How does a nanobody grip a largely helical surface where small alanines and greasy side chains lie among charged ones? The site on this SpoIIAA-like protein from Maricaulis poses that problem, with a short stretch of strand alongside. All structures and binding effects here are computational predictions, and none has been measured.

Target: MEFEFEPENRLCIYRISGQVTTDLLMATFARARAHEGWSDHYDFMTILTRASLSAMPGPAMTELQTRMAKADPVKSGPRRRAAIVCNDELSHAMLAFWEATAGQRLTTEERVFETERDARAWLAEAP

Starting nanobody: EVQLVESGGGLVQPGGSLRLSCAASGSTSNIDLKAWYRQAPGKGRELVAGILRSGIIFYADSVKGRFTISRDNAKNTLYLQMNSLRPEDTAVYYCAFIERRPRRGGHTFYWGQGTLVTVSS

Computed backbone of the complex, before any changes:
């Protein structure tokens, strides 16, 4: 799993492939937050490429959301946006549950897209 | 807009069977996933089984071989046949239809009110 920053777009980008687990995600998020390029005001875009969500049933997703909110409690300013890009039909459908449960647990507005283009268009909209 | 009504829940002994039904009304043309979820007391809601728009069916590992999801498109109804029921299957079962929003992204979840399944001696 990798992360990078696009300061010109106020964006933190995660690139995920292979089997997705809670511990791997939390470790990657912690590394990004500790990086010199991090800003508490960046939005997020997570790109899934040949990723498997088989280790992420509904309880694991909601537990991860709770852990993420505790680890990154930023609430000042406009609500940050988190786009998730996934073109696999099964993964896209599973991530619908993530969207449905995130508003009660996360400080970000979460939304799933099929394409990076549509995700970037959403991330560029005024709050 | 989609409205969902579940039925078929009840009390059953271990090893028994139940068939859940979910009747849908409204426009379902943009539904990407028709699914059953369940929530046991004190636990989070979890996916049990689903049918994708493509017709692909999937099951949670805990129910594979025991549960069968099916649909009747003419009646706009989703079914869950539950065989070899175990006490750990005790939960409120929810029908969900998930609508994809093209271009703007995201999904709309339509939930039923739930039907209780209790597996107990």
């Amino acid at each position: 799993m990798e992360f990078e920053f696009e300061p010109e777009n106020r964006l933190c980008i995660y690139r995920i492939s292979g089997q997705v687990t809670t511990d791997l995600l939390m470790a990657t998020f912690a590394r990004a937050r500790a990086h010199e390029g991090w800003s508490d005001h960046y939005d997020f875009m997570t790109i899934l490429t040949r990723a498997s969500l088989s280790a992420m049933p509904g309880p694991a997703m909601t537990e991860l959301q709770t852990r993420m909110a505790k680890a990154d409690p930023v609430k000042s300013g406009p609500r940050r946006r988190a786009a998730i890009v996934c073109n696999d039909e099964l993964s896209h459908a599973m991530l619908a549950f993530w969207e449905a449960t995130a508003g009660q647990r996360l400080t970000t507005e979460e939304r799933v897209f099929e394409t990076e283009r549509d995700a970037r268009a959403w991330l560029a909209e005024a709050p | 807009e989609v409205q969902l009504v579940e039925s078929g829940g009840g009390l059953v002994q271990p090893g028994g069977s139940l068939r859940l039904s979910c009747a849908a009304s409204g426009s379902t043309s943009n539904i990407d996933l028709k699914a059953w979820y369940r929530q046991a007391p004190g636990k989070g809601r979890e996916l049990v089984a689903g049918i994708l728009r493509s017709g692909i069916i999937f099951y949670a590992d805990s129910v594979k071989g025991r549960f069968t999801i099916s649909r009747d498109n003419a009646k706009n109804t989703l079914y869950l046949q539950m065989n070899s029921l175990r006490p750990e299957d005790t939960a409120v079962y929810y029908c969900a239809f998930i609508e994809r929003r093209p271009r703007r992204g995201g999904h709309t979840f339509y939930w039923g009110q739930g039907t209780l399944v209790t597996v107990s001696s």

Numbering runs sequentially along each chain and follows no antibody scheme. Each design is built on and compared with the reference, the best binder so far, which is initially the starting nanobody.

The first design has tyrosine in place of Gly106 and arginine in place of His107, both in CDR3. Gly106 hydrogen-bonds backbone to backbone with the target's Val112, while His107 lies against target His92, Ala96, Glu99 and Val112, hydrogen-bonding to His92 and Glu99. The variant's predicted affinity sinks far below the reference. No reliable pose emerges. The loop may lack room for larger side chains, though neither mutation can be blamed alone.

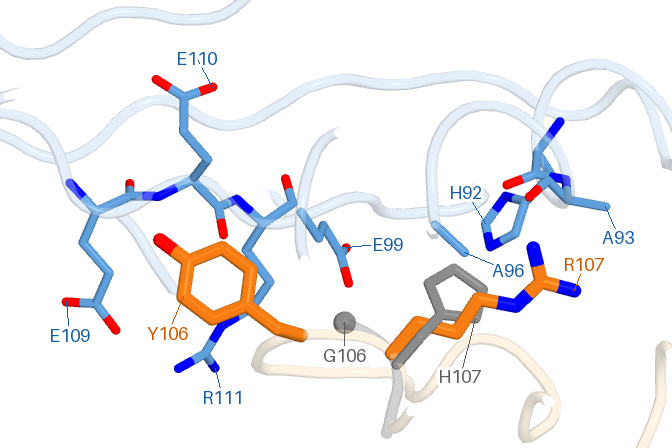
Tyrosine in place of Gly106 and arginine in place of His107, laid onto the earlier pose near target His92, Ala96, Glu99 and Arg111, with old side chains gray, new ones orange and target residues blue. Only one of the repeated predictions is pictured each time, with dashes for its possible hydrogen bonds; the discussion ignores those that don't recur across predictions.

Next comes proline in place of Ile56, a CDR2 residue that only grazes the target's Glu89. Predicted binding is about on par with the reference, which stays. Proline makes no lasting contact, and there was probably little to lose.

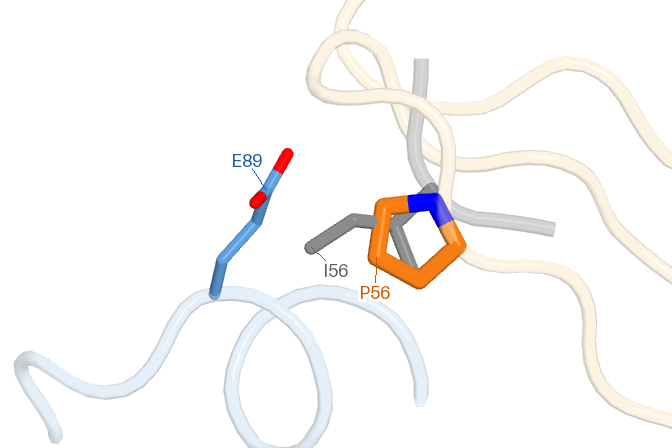
Proline in place of Ile56, with target Glu89.

Tyrosine goes in place of Gly105, which in CDR3 brushes the target's Arg111, Val112 and Phe113. The prediction is that this weakens binding. The tyrosine reaches target Phe113 and Trp122, and its backbone bonds to Arg111, but the binder's Arg104 and Gly106 lose their backbone bonds and His107 leaves Val112. The new aromatic packing apparently fails to repay the disturbed strand pairing.

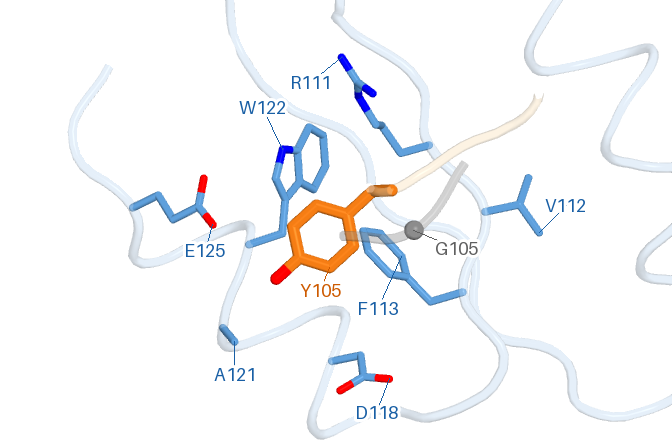
Tyrosine in place of Gly105, with target Arg111, Val112, Phe113 and Trp122.

Another design pairs aspartate in place of Leu52 with proline in place of Gly106. Leu52, in CDR2, rests on target Glu89 and Leu90, and Gly106 bonds to the Val112 backbone. Computed affinity falls far below the reference, and no dependable pose is found. Aspartate would bring negative charge beside Glu89, and proline has no amide hydrogen to donate, so either could be responsible.

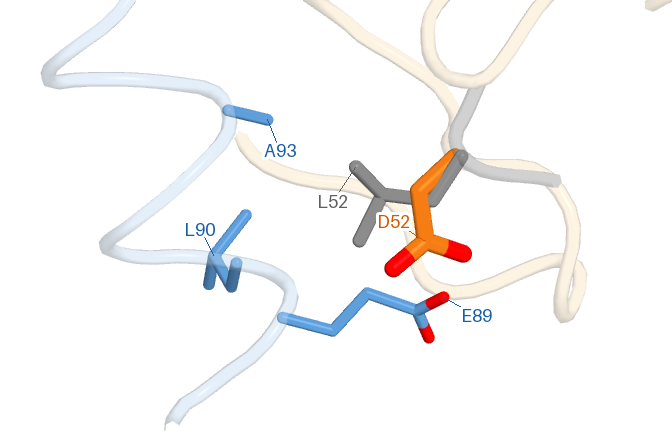
Aspartate in place of Leu52, with target Glu89, Leu90 and Ala93.

Now there is tyrosine in place of Leu33, in CDR1, and leucine in place of Phe58, in CDR2. The old residues touch target Ala93 and Leu90, respectively. Modelled binding is better, and this design becomes the reference. Tyr33 covers target His92 as well as Ala93, Leu58 keeps Leu90, and the binder's Arg53 gains a backbone hydrogen bond to Glu89. Broader coverage of the helix may help, but the two mutations cannot be credited separately.

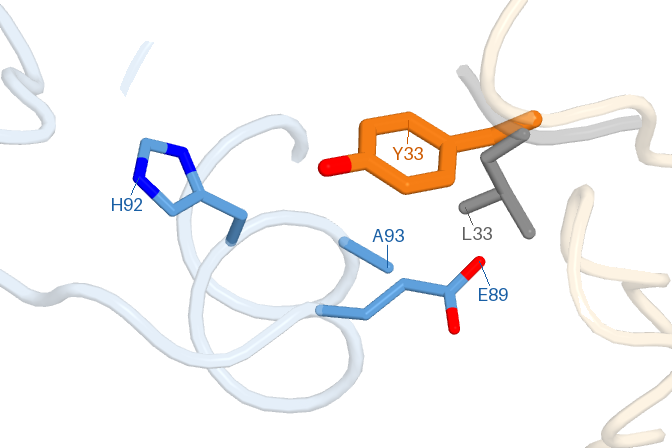
Tyrosine in place of Leu33, with target Glu89, His92 and Ala93.

Glycine goes in place of Asn30, a CDR1 residue with no persistent target contact. The calculation says this strengthens binding, and the mutation joins the reference. Glycine makes no contact either, but the binder's Tyr33 and Ala35 now meet target Phe97, and framework Tyr37 hydrogen-bonds to its backbone. The binder's Arg53 loses its bond and Phe109 leaves target Ala96. Glycine's backbone freedom may let CDR1 settle around Phe97.

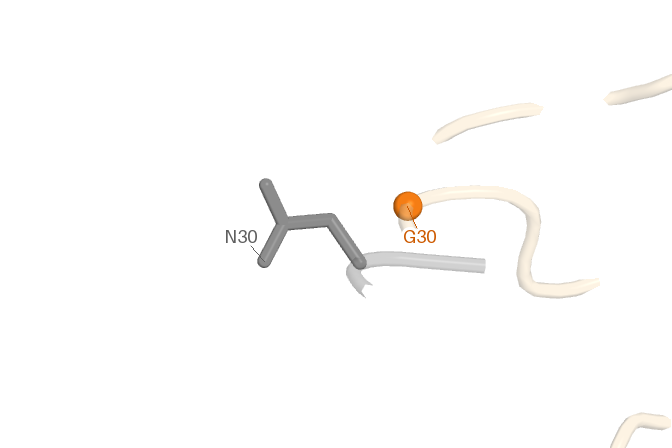
Glycine in place of Asn30, with no target residue close enough to draw.

The following design has asparagine in place of Arg104, a CDR3 residue whose backbone hydrogen-bonds to target Arg111. Its predicted affinity drops below the reference. That bond survives, but the pose shifts. The binder's Arg53 and Phe109 recover their earlier contacts, while Tyr33 and Ala35 leave target Phe97 and Tyr33 also leaves Ala96. Weaker packing on the helix may be the cost.

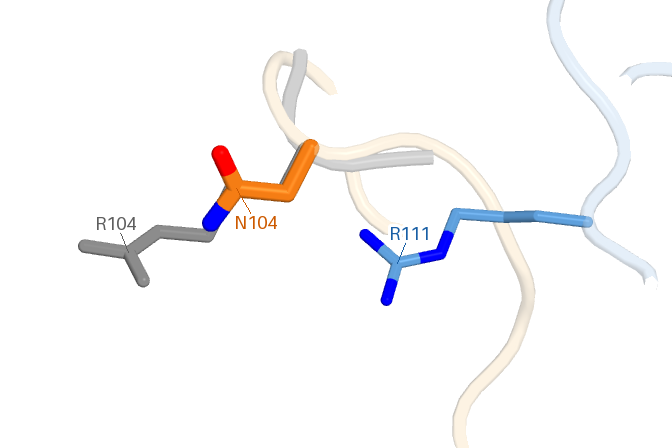
Asparagine in place of Arg104, with target Arg111.

Leucine in place of Arg104 puts a nonpolar side chain on the same bonded backbone. Predicted binding is worse than that of the reference. The bond again persists, but the binder's Tyr33 and Tyr37 lose their hold on target Phe97. Both replacements suggest that arginine supports the pose indirectly, though the contacts do not show how.

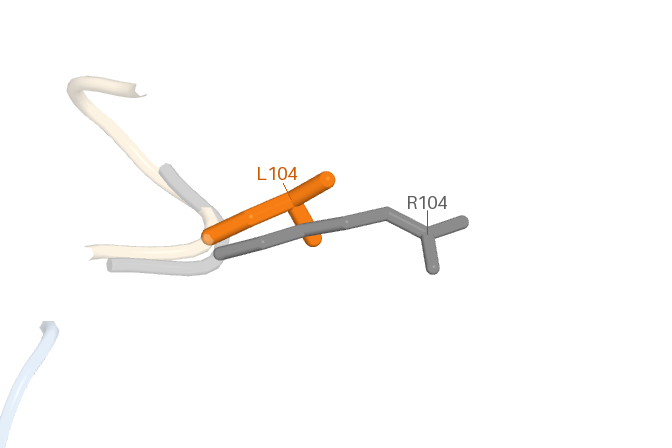
Leucine in place of Arg104, with no target residue near enough to show.

Isoleucine goes in place of Thr108, which has no stable target contact from its position in CDR3. By the prediction, this weakens binding greatly. Isoleucine also stays off the target, yet the binder's Tyr33, Ala35 and Tyr37 all lose contacts with target Phe97. Threonine may help shape the loop.

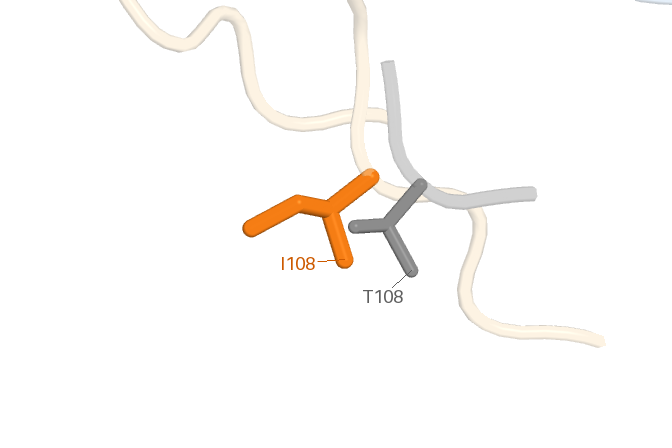
Isoleucine in place of Thr108, with no target residue within drawing range.

Threonine in place of Ile57 alters a CDR2 residue that likewise has no steady contact. Computed affinity rises above the reference, and the mutation is carried forward. Threonine does not engage the target, while the binder's Leu52 leaves target Phe97 and Ser54 loses a hydrogen bond to Glu89. These contacts do not explain the gain.

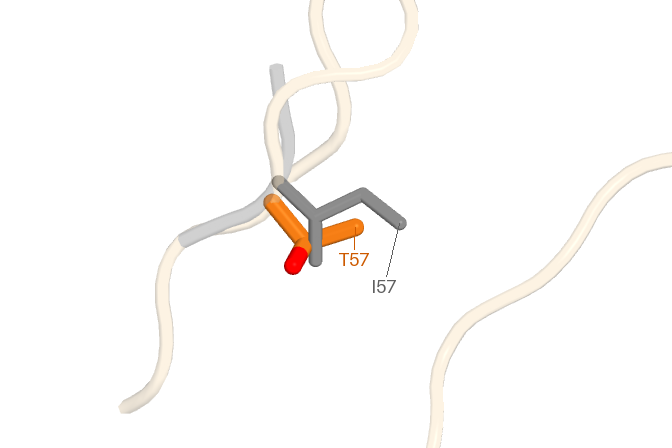
Threonine in place of Ile57, with no target residue close enough to draw.

Valine in place of Tyr33 comes together with asparagine in place of Gly50. Tyr33 spans target Ala93, Ala96 and Phe97, and Gly50, in CDR2, just brushes Phe97. Modelled binding is far worse than that of the reference. Valine reaches only Ala93, which asparagine grazes. The binder's Ala35 leaves Phe97, and Tyr37 trades its hydrogen bond there for simple packing. Lost coverage at 33, crowding at 50, or both could be the cause.

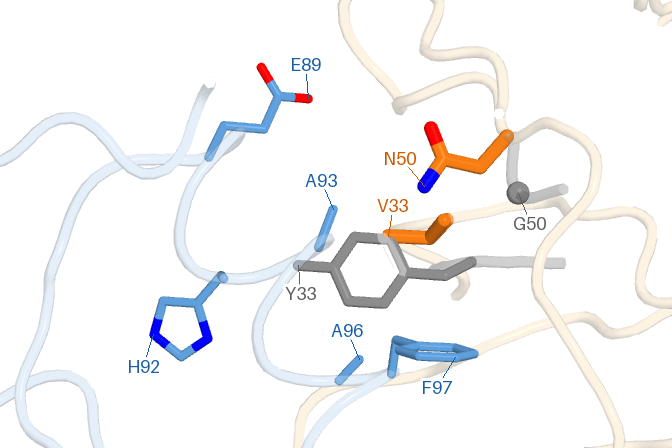
Valine in place of Tyr33 and asparagine in place of Gly50, with target Ala93, Ala96 and Phe97.

Serine goes in place of His107, which lies against target His92, Ala96 and Val112 and hydrogen-bonds to Glu99 through side chain and backbone. The calculation has this weakening binding sharply. Serine still bonds to Glu99 but loses the backbone bond and the packing. Histidine's ring appears to fill a niche between helix and strand that serine is too small for.

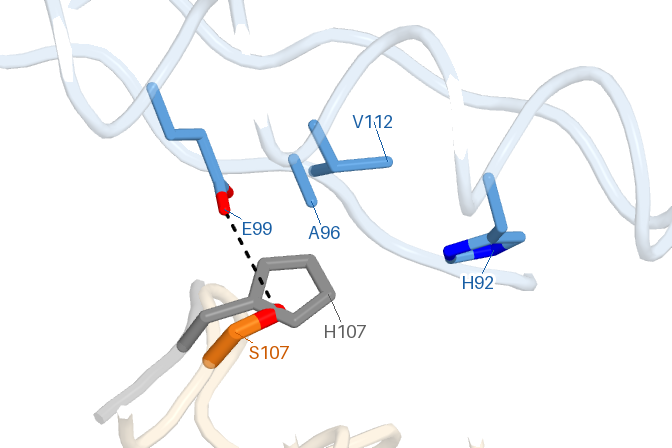
Serine in place of His107, with target His92, Ala96, Glu99 and Val112.

Methionine in place of Tyr33 offers a flexible chain where the ring covers target Ala93, Ala96 and Phe97. Predicted affinity sinks far below the reference. The pose moves, methionine retains only Ala93, and the binder's Ala35 contact and Tyr37 hydrogen bond to Phe97 disappear. A flat, rigid ring probably covers the small alanines better.

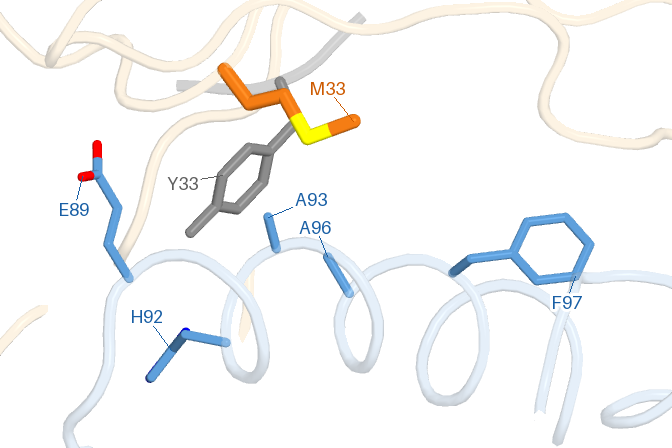
Methionine in place of Tyr33, with target Ala93, Ala96 and Phe97.

Isoleucine in place of Tyr33 sets a branched side chain against the same patch. Computed binding is worse than that of the reference. Isoleucine holds target Ala93 and Phe97 but misses Ala96, and the same Ala35 and Tyr37 interactions go. Keeping Phe97 may explain why it suffers less than methionine. As with methionine, the binder's Ser54 gains hydrogen bonds to target Glu89, apparently without making up the loss.

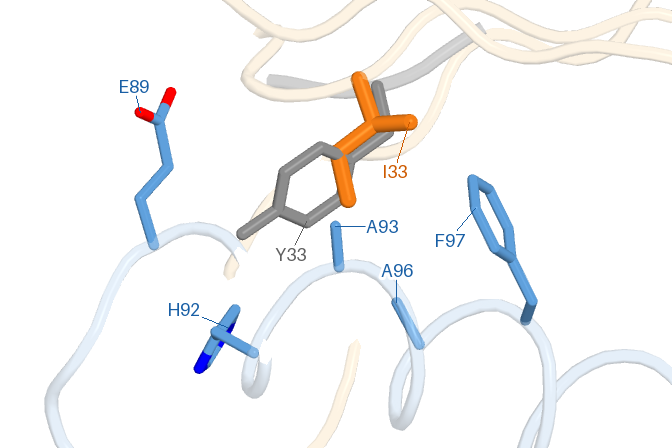
Isoleucine in place of Tyr33, with target Ala93, Ala96 and Phe97.

Leucine goes in place of Gly50, which lightly touches target Phe97. The prediction is that this weakens binding greatly. Leucine meets target Ala93, but the pose shifts, taking the binder's Tyr33 and Ala35 off Phe97. A side chain here probably obstructs close approach, which would also fit the asparagine design.

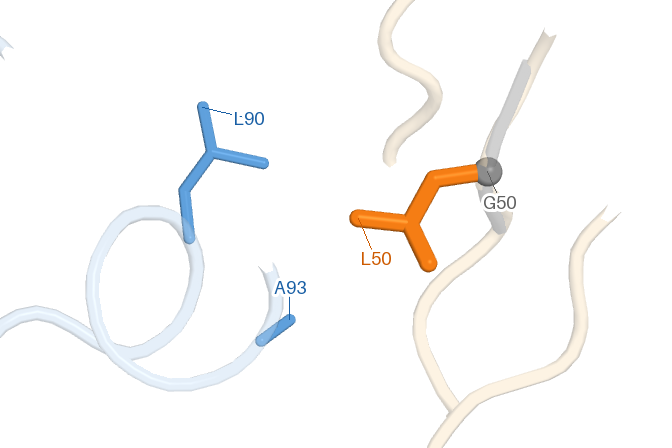
Leucine in place of Gly50, with the old binder laid onto the new pose beside target Leu90 and Ala93.

The best design overall has glycine in place of Asn30, tyrosine in place of Leu33, threonine in place of Ile57 and leucine in place of Phe58. Its predicted binding is far better than that of the starting nanobody, and its interface is modelled with confidence.

Final nanobody: EVQLVESGGGLVQPGGSLRLSCAASGSTSGIDYKAWYRQAPGKGRELVAGILRSGITLYADSVKGRFTISRDNAKNTLYLQMNSLRPEDTAVYYCAFIERRPRRGGHTFYWGQGTLVTVSS

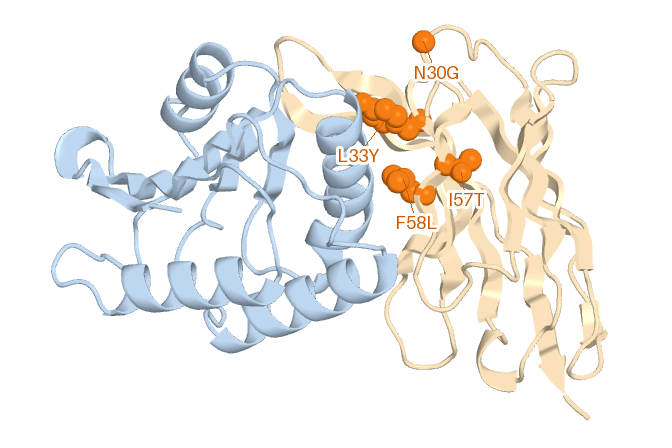
The whole final complex, with the target pale blue, the binder pale orange and the side chains that differ from the start as orange spheres.

The predictions favor a binder that encloses target Phe97 and covers the neighboring Ala93 and Ala96. Tyrosine at binder position 33 does this better than the aliphatic residues tried, with Ala35, Leu47, Leu58 and Ile98 gathered around Phe97 and Tyr37 bonded to its backbone. The binder's nonpolar Leu52 and Leu58 cover target Leu90, while glycine at 50 seems to leave needed room.

In CDR3, the predictions favor the histidine ring at 107 beside target Glu99, and Arg104, Gly105 and Gly106 for backbone pairing with target Arg111 and Val112. The binder's Arg100 adds a salt bridge to target Glu114. Away from direct contact, glycine at binder position 30 and threonine at 57 and 108 are preferred. They argue against bulk at binder positions 50 and 105, against shrinking His107, and against new contacts gained at the expense of the strand pairing or the hold on Phe97.